Target, a rhodanese domain-containing protein from Hyphomicrobiales: MNRRAFLLLAATCSLPRHAEAQTPLPSLSVRETHEAVKAGKLVLVDIRTSEEWADTGVPEGAIKLDMTGSAFEVRLAALKLDHPGKPIALICRTGNRTSTLQKKLAGRGWTNLIDVRGGLLGNPKDKGWLAEGLPVTTYP

Starting antibody Fv, with heavy (HC) and light (LC) chains each numbered sequentially: VH: EVQLVQSGAEVKKPGASVKVSCKASGFTITNFRMHWVRQRPGQGLEWIGWIDAELGLTMFDPKFQGKARITVDASISTAYLELSRLRSDDTAVYYCSRGLGRYWGQGTLVTVSS VL: AVVMTQTPLSLPVTLGQPASISCKSSQSLTSGSGNAKLNWFQQRPGQSPKRLIYLASNRTSGVPDRFSGSGSGTDFTLKISRVEAEDLGVYYCWQFSIYSNTFGQGTKLEIK

Modelled complex:
């Protein structure tokens, strides 16, 4: 009885762990993100530093919120409360910081966060905001 | 305050190598592509290449491929340009620049003469 | 390889008058209808380059509003509405992408 019950538990335990680890977190391309911002369907947050905003400009319609600030998570949570039912899309320089941030926050129970692939400058896999010719606003 | 401070002037013989440094302050160097640009006497600006230390990528103009090497030591916030097999027409001012070019170093004169 | 052609290479001016500098690329620098991947720089005598305009038309903070950039596709223009003595020097356009980066030859702005 214990051996048969153990074999059943071992089979079910291995399947659930793999399925949970492989659920992909949501992401959008920069072009999809731009269209969704124009349509009022999501809130775009640029999590880069002020020096980076001054270098390239800021994606049009983005809220500036530097992730290195000590109040970052409190302010991000306030944005979620201010925009109930809307996902928050996170954009950075290349997509690396926002991909890492999204995973970290999802592991701590945050929901409805979208990673913007490619960021401002792009990476080898995804074109960035500037390469797609998408509009920026100046900073300051 | 953002600064890019380059190493001092160099005098080299043909066939030698040179390594120019660009020390960054006031920002995180891995948050930007760092560019190197050459200006020969009385000539315009020539792009050499960039490094993206976050992505681990370098890119060069074809005429500098195999001649130039670009590195970053993030622990000391410093980018480097190394040029090999120097010729007299490599005599120039070499600049580092950050990202889309908002800040530039002061330039480093490299003189190559027999 | 993207070729950048600036005209004129030398631009004699009278102080207080407008100036216009052209930059043409061998390939389109615009993706769709958005900003073009082209910047303008000023180099005063004995100084490092200074960014004036980024993404064809965006003025860098602290740059006087007498400087403006325009253009799309392959044709770009830098305009100075009224030239001042501090504007004398060499002006460069620069196209950029992950794979290709090219400066124009430069335009020397000098007194007639």
């Amino acid at each position: 009885m214990n051996r048969r019950a153990f074999l059943l538990l071992a089979a079910t335990c291995s399947l659930p762990r793999h399925a949970e680890a492989q659920t992909p977190l949501p992401s959008l391309s920069v072009r999809e993100t731009h269209e969704a911002v124009k349509a009022g369907k999501l809130v775009l947050v640029d999590i880069r530093t002020s020096e980076e905003w001054a270098d390239t400009g800021v994606p049009e319609g983005a809220i500036k919120l530097d992730m290195t600030g000590s109040a970052f998570e409190v302010r991000l949570a306030a944005l979620k409360l201010d925009h109930p039912g809307k996902p928050i899309a996170l954009i950075c320089r290349t997509g690396n910081r926002t991909s890492t941030l999204q995973k970290k926050l999802a592991g701590r129970g945050w929901t409805n966060l979208i990673d913007v692939r490619g960021g401002l400058l792009g990476n080898p896999k995804d074109k960035g905001w500037l390469a797609e010719g998408l509009p920026v606003t100046t900073y300051p | 305050e953002v600064q890019l401070v380059q190493s001092g002037a160099e005098v080299k013989k043909p066939g030698a190598s040179v390594k120019v440094s660009c020390k960054a302050s006031g920002f995180t160097i891995t948050n930007f592509r760092m560019h190197w640009v050459r200006q020969r006497p009385g000539q315009g600006l020539e792009w050499i290449g960039w490094i993206d230390a976050e992505l681990g990528l370098t890119m060069f103009d074809p005429k500098f491929q195999g001649k130039a090497r670009i590195t970053v030591d993030a622990s000391i916030s410093t980018a480097y340009l190394e040029l090999s097999r120097l010729r007299s027409d490599d005599t120039a001012v070499y600049y580092c620049s950050r990202g889309l070019g908002r800040y530039w170093g002061q330039g480093t004169l490299v003189t190559v003469s027999s | 390889a993207v070729v950048m052609t600036q005209t004129p290479l030398s631009l004699p001016v009278t102080l207080g008058q407008p100036a216009s500098i052209s930059c043409k690329s061998s390939q389109s620098l615009t993706s769709g209808s958005g900003n073009a991947k082209l910047n303008w720089f000023q180099q005063r005598p004995g100084q490092s380059p200074k960014r004036l305009i980024y993404l064809a038309s965006n003025r860098t903070s602290g740059v006087p509003d007498r400087f403006s950039g325009s253009g799309s596709g392959t044709d770009f223009t830098l305009k100075i509405s009224r030239v001042e003595a501090e504007d004398l020097g060499v002006y460069y356009c620069w196209q950029f992408s992950i794979y290709s980066n090219t400066f124009g030859q430069g335009t020397k702005l000098e007194i007639k």

All structures here are computed models, and the binding outcomes are predictions drawn from them, not measurements.

## Mutant 1: HC 31 and 100

Changing HC N to D at position 31 and HC L to P at position 100 is predicted to diminish binding sharply. In the starting design, HC N31 rests against target E52, and the HC L100 backbone hydrogen-bonds to target D55. The mutant cannot be placed reliably, so charge repulsion and loop distortion by proline are only possibilities.

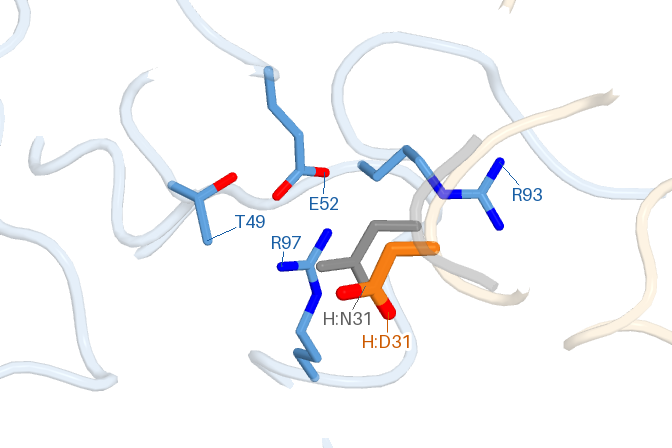
HC N to D at position 31, overlaid on the parent's pose near target E52 and R93 (old side chain gray, new orange, target blue). Throughout, dashed lines are the polar contacts of just the one model drawn; the text goes by what most predictions agree on, which may be fewer bonds.

## Mutant 2: LC 33 and 98

With LC S to P at position 33 and LC I to F at position 98, the mutant scores above the parent. Neither original residue has a steady contact, whereas LC P33 meets target L134 and LC F98 lies against target N123 and P124. Either may help by burying nonpolar surface. Both carry forward.

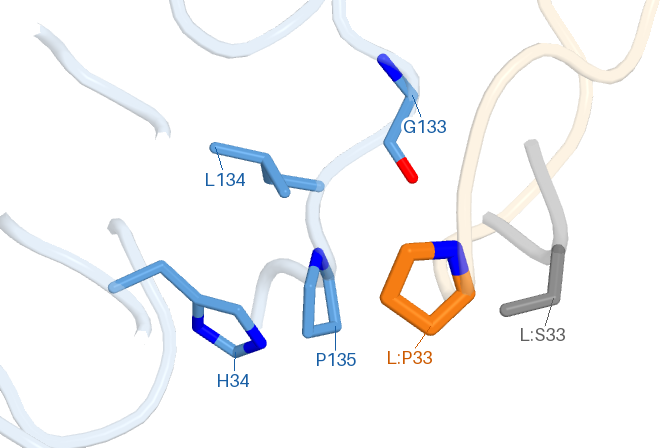
LC S to P at position 33, with target H34, G133, L134 and P135.

## Mutant 3: HC 30

HC T to I at position 30 leaves predicted affinity about the same and is not kept. Both residues bond to target R93 through their backbone, which probably makes the side chain unimportant.

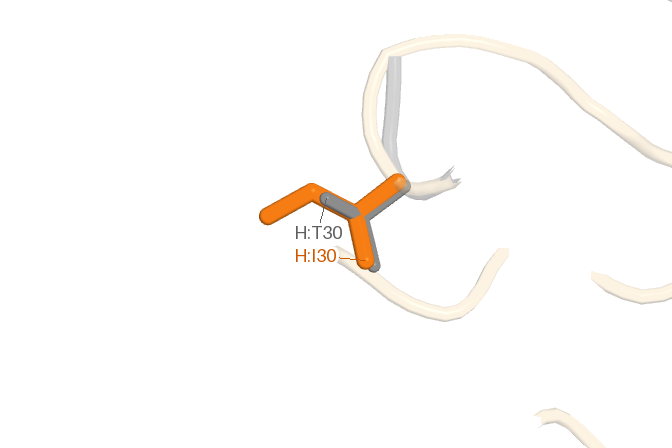
HC T to I at position 30, with no target residue close enough to draw.

## Mutant 4: HC 102 and LC 31

Together, HC R to Q at position 102 and LC S to N at position 31 are expected to reduce affinity greatly. HC 102 leaves target A54 and only grazes target E51. LC 31 loses its hydrogen bonds to target R31, A131 and G133, and the binder sits differently. Those bonds may need a small serine, though either mutation could be responsible.

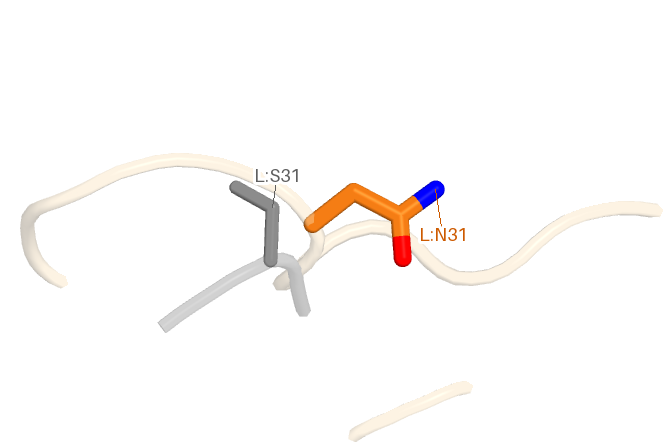
LC S to N at position 31, with the parent overlaid on the new pose and no target residue in range.

## Mutant 5: LC 54

LC Y to E at position 54 scores below the parent. This framework tyrosine leans on target T56, while glutamate just brushes target A54 and D55, and LC R51 loses its bonds to both. Trading a ring for a negative charge beside an aspartate is a likely cost.

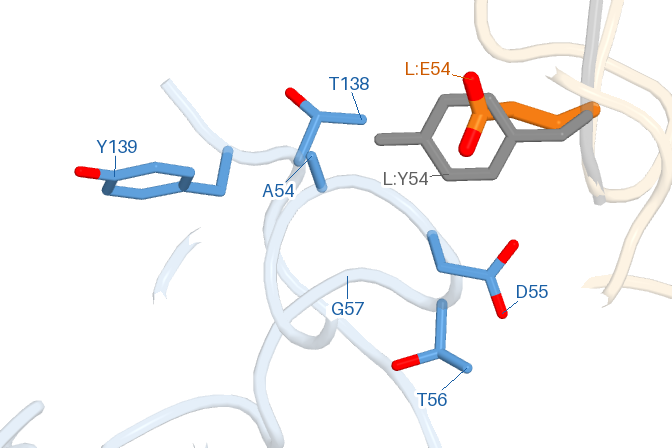
LC Y to E at position 54, near target A54, D55 and T56.

## Mutant 6: LC 61

After LC S to G at position 61, the mutant scores about level with the parent, which stays. Only a glancing contact with target P140 disappears, and it apparently contributes little.

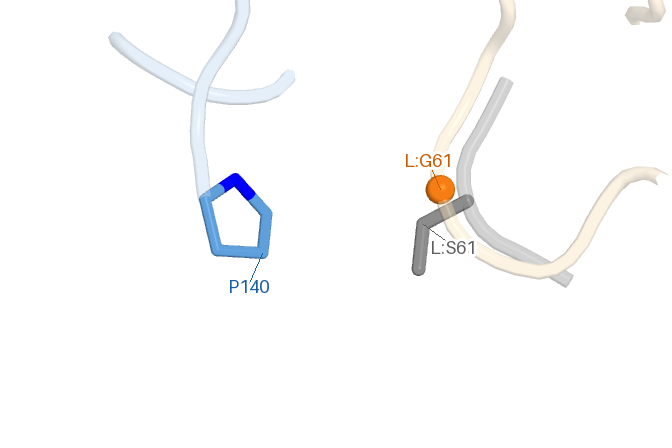
LC S to G at position 61, beside target P140.

## Mutant 7: LC 58

LC N to F at position 58 is predicted to boost binding. Asparagine reaches only target T138, while the ring also covers target V136, plausibly a good hydrophobic match. LC K37 gains a hydrogen bond to the target L130 backbone. LC R51 loses its bonds to target A54 and D55 here too, so they seem dispensable. This mutant becomes the parent.

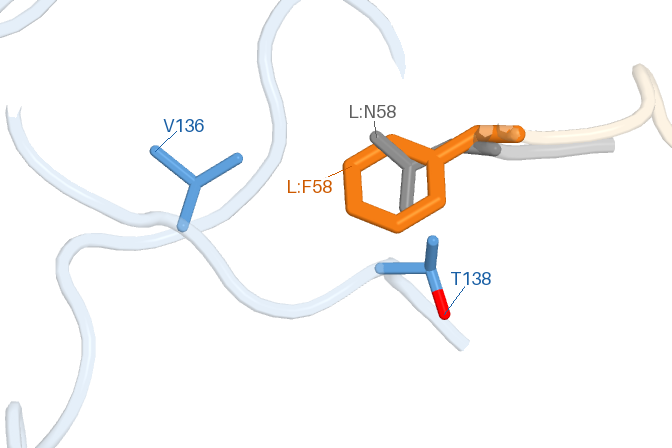
LC N to F at position 58, with target V136 and T138.

## Mutant 8: LC 37 and 101

Pairing LC K to Q at position 37 with LC N to A at position 101 is expected to enhance affinity. LC 37 stays against target L130 but gives up its hydrogen bond there and its contact with target A131. LC L55 settles onto target L130, and LC 101 has no steady contact before or after. These shifts do not clearly explain the gain. Both mutations are kept.

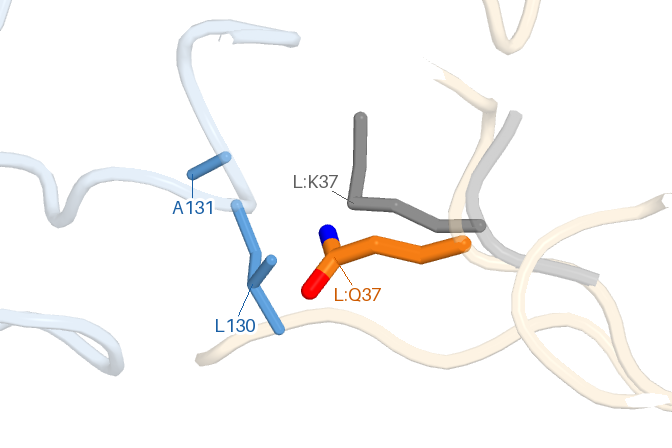
LC K to Q at position 37, with target L130 and A131.

## Mutant 9: LC 32 and 55

The mutant with LC G to S at position 32 and LC L to F at position 55 scores far below the parent. LC 32 remains peripheral, while LC F55 extends beyond target L130 to T56 and V136. Meanwhile the HC loses hydrogen bonds to target R93 and G122, and packing on target T56. The larger ring may crowd the interface, but its effect is not isolated.

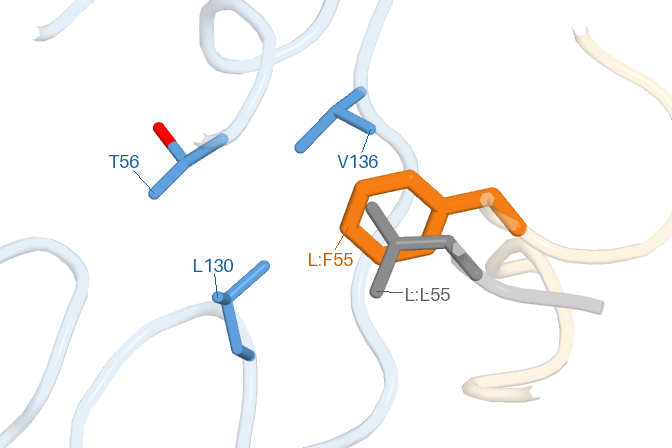
LC L to F at position 55, among target T56, L130 and V136.

## Mutant 10: HC 32 and 99

HC F to Y at position 32 plus HC G to K at position 99 is predicted to diminish binding severely. HC F32 spans target E51, E52 and D55, but tyrosine keeps only E52. Lysine, like glycine, hardly reaches target D55, and HC T30 and N31 each lose a contact. Added bulk at either site may displace HC CDR1.

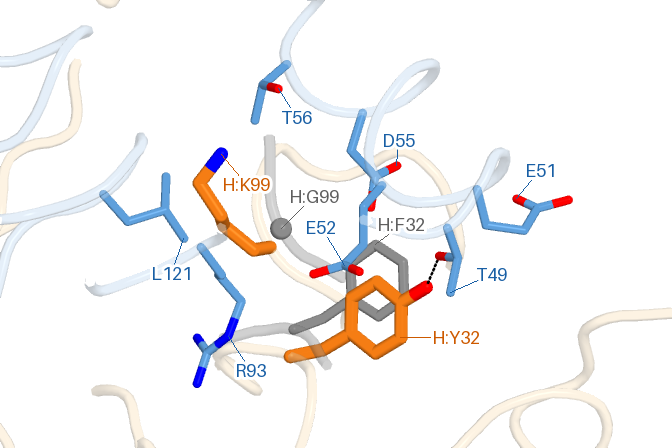
HC F to Y at position 32 and G to K at position 99, near target E51, E52 and D55.

## Mutant 11: HC 32

On its own, HC F to N at position 32 is expected to reduce affinity. Asparagine abandons target E51, E52 and D55 for a faint touch on target R93, and HC N31 slips off target E52. The ring's broad face seems to suit this helix despite its acidity.

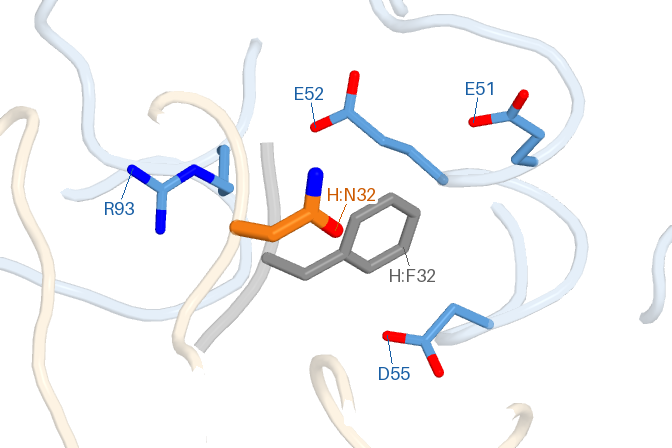
HC F to N at position 32, with target E51, E52, D55 and R93.

## Mutant 12: HC 31 and LC 37

Combining HC N to D at position 31 with LC Q to M at position 37 leaves predicted binding essentially unchanged, and neither is kept. HC D31 retains its predecessor's contacts despite the like charge of target E52, while LC M37 touches target A131 as well as L130. This points toward proline as the problem in mutant 1, although the parent differs and methionine could mask a cost.

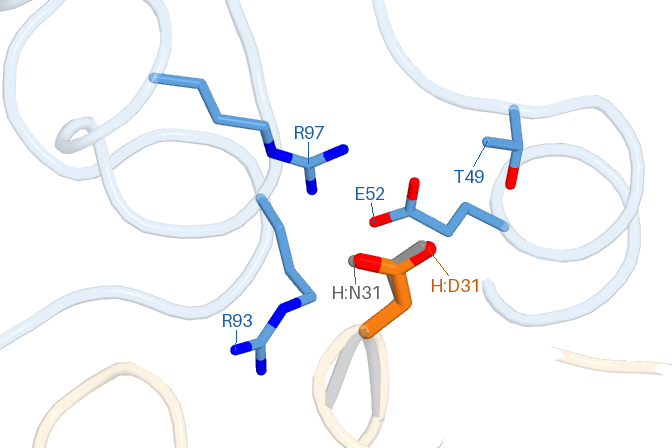
HC N to D at position 31, with target T49, E52, R93 and R97.

## Mutant 13: HC 54 and LC 32

HC E to W at position 54, with LC G to L at position 32, scores far below the parent. Tryptophan still meets target N96 but forfeits salt bridges to target R93 and R97 and a hydrogen bond to target T94. LC L32 presses on target R31, while LC S31 loses its bonds to target A131 and G133. Either set of losses could explain the drop.

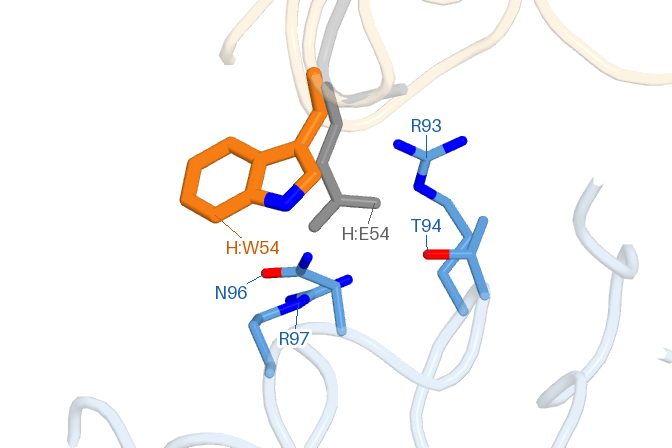
HC E to W at position 54, with target R93, T94, N96 and R97.

## Mutant 14: HC 33 and 55

Mutating HC R to V at position 33 and HC L to E at position 55 is predicted to diminish binding. Valine removes a positive charge near target R93, but also the hydrogen bonds to the target L121 and G122 backbone. HC E55 leaves target N123 and takes over the bond to target T94 from HC E54. The lost contacts seem to outweigh any relief from repulsion.

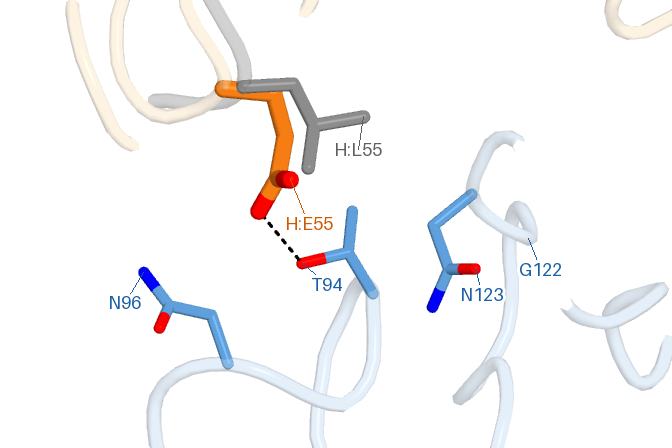
HC L to E at position 55, with target T94, N96, G122 and N123.

## Mutant 15: LC 31 and 37

LC S to Y at position 31 and LC Q to Y at position 37 are expected to reduce affinity greatly. LC Y31 lies against target A131 and E132 without serine's hydrogen bonds. LC Y37 adds bonds to the target L130 and A131 backbone, yet HC R33 lets go of target L121 and G122. Two large rings may be more than this surface can accommodate.

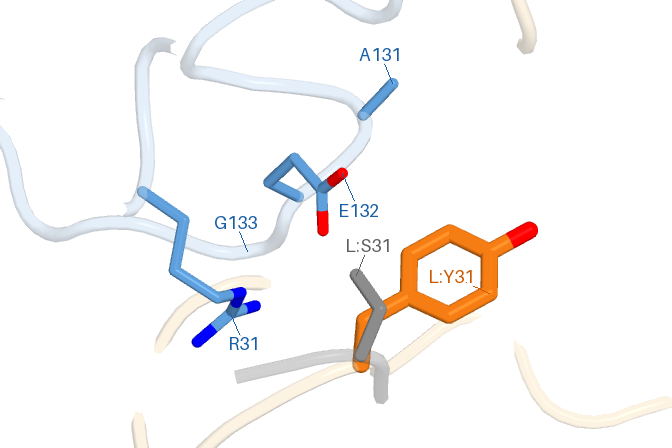
LC S to Y at position 31, with target R31, A131, E132 and G133.

## What the predictions favor

The best design is mutant 8, which scores far above the start and carries LC P33, Q37, F58, F98 and A101: VH: EVQLVQSGAEVKKPGASVKVSCKASGFTITNFRMHWVRQRPGQGLEWIGWIDAELGLTMFDPKFQGKARITVDASISTAYLELSRLRSDDTAVYYCSRGLGRYWGQGTLVTVSS VL: AVVMTQTPLSLPVTLGQPASISCKSSQSLTSGPGNAQLNWFQQRPGQSPKRLIYLASFRTSGVPDRFSGSGSGTDFTLKISRVEAEDLGVYYCWQFSFYSATFGQGTKLEIK

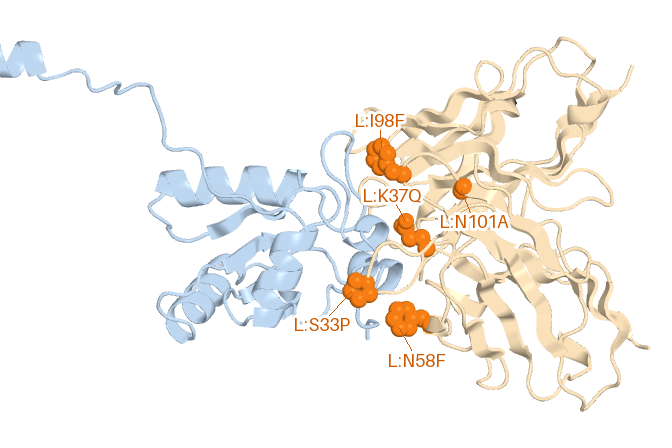
The final complex, with the target pale blue, the binder pale orange and side chains changed from the start as orange spheres.

On the HC, the predictions favor the original residues: acidic D52 and E54 facing the target's R93/R97 patch, R33 bonding to the target L121 and G122 backbone, and nonpolar F32 and L100 along target E51 to T56.

On the LC, they favor nonpolar packing, most clearly F58 on target V136 and T138. The pair P33 and F98 adds contacts at target L134 and G122 to P124, respectively. Small, polar LC S31 supplies hydrogen bonds, and medium-sized LC Q37 and L55 cover target L130.

The predictions argue against an acid at LC 54 and against losing the ring at HC 32. Paired mutations also caution, less certainly, against proline at HC 100, removing the charges at HC 33 or 54, and extra bulk at LC 31, 32 and 55 or HC 32 and 99.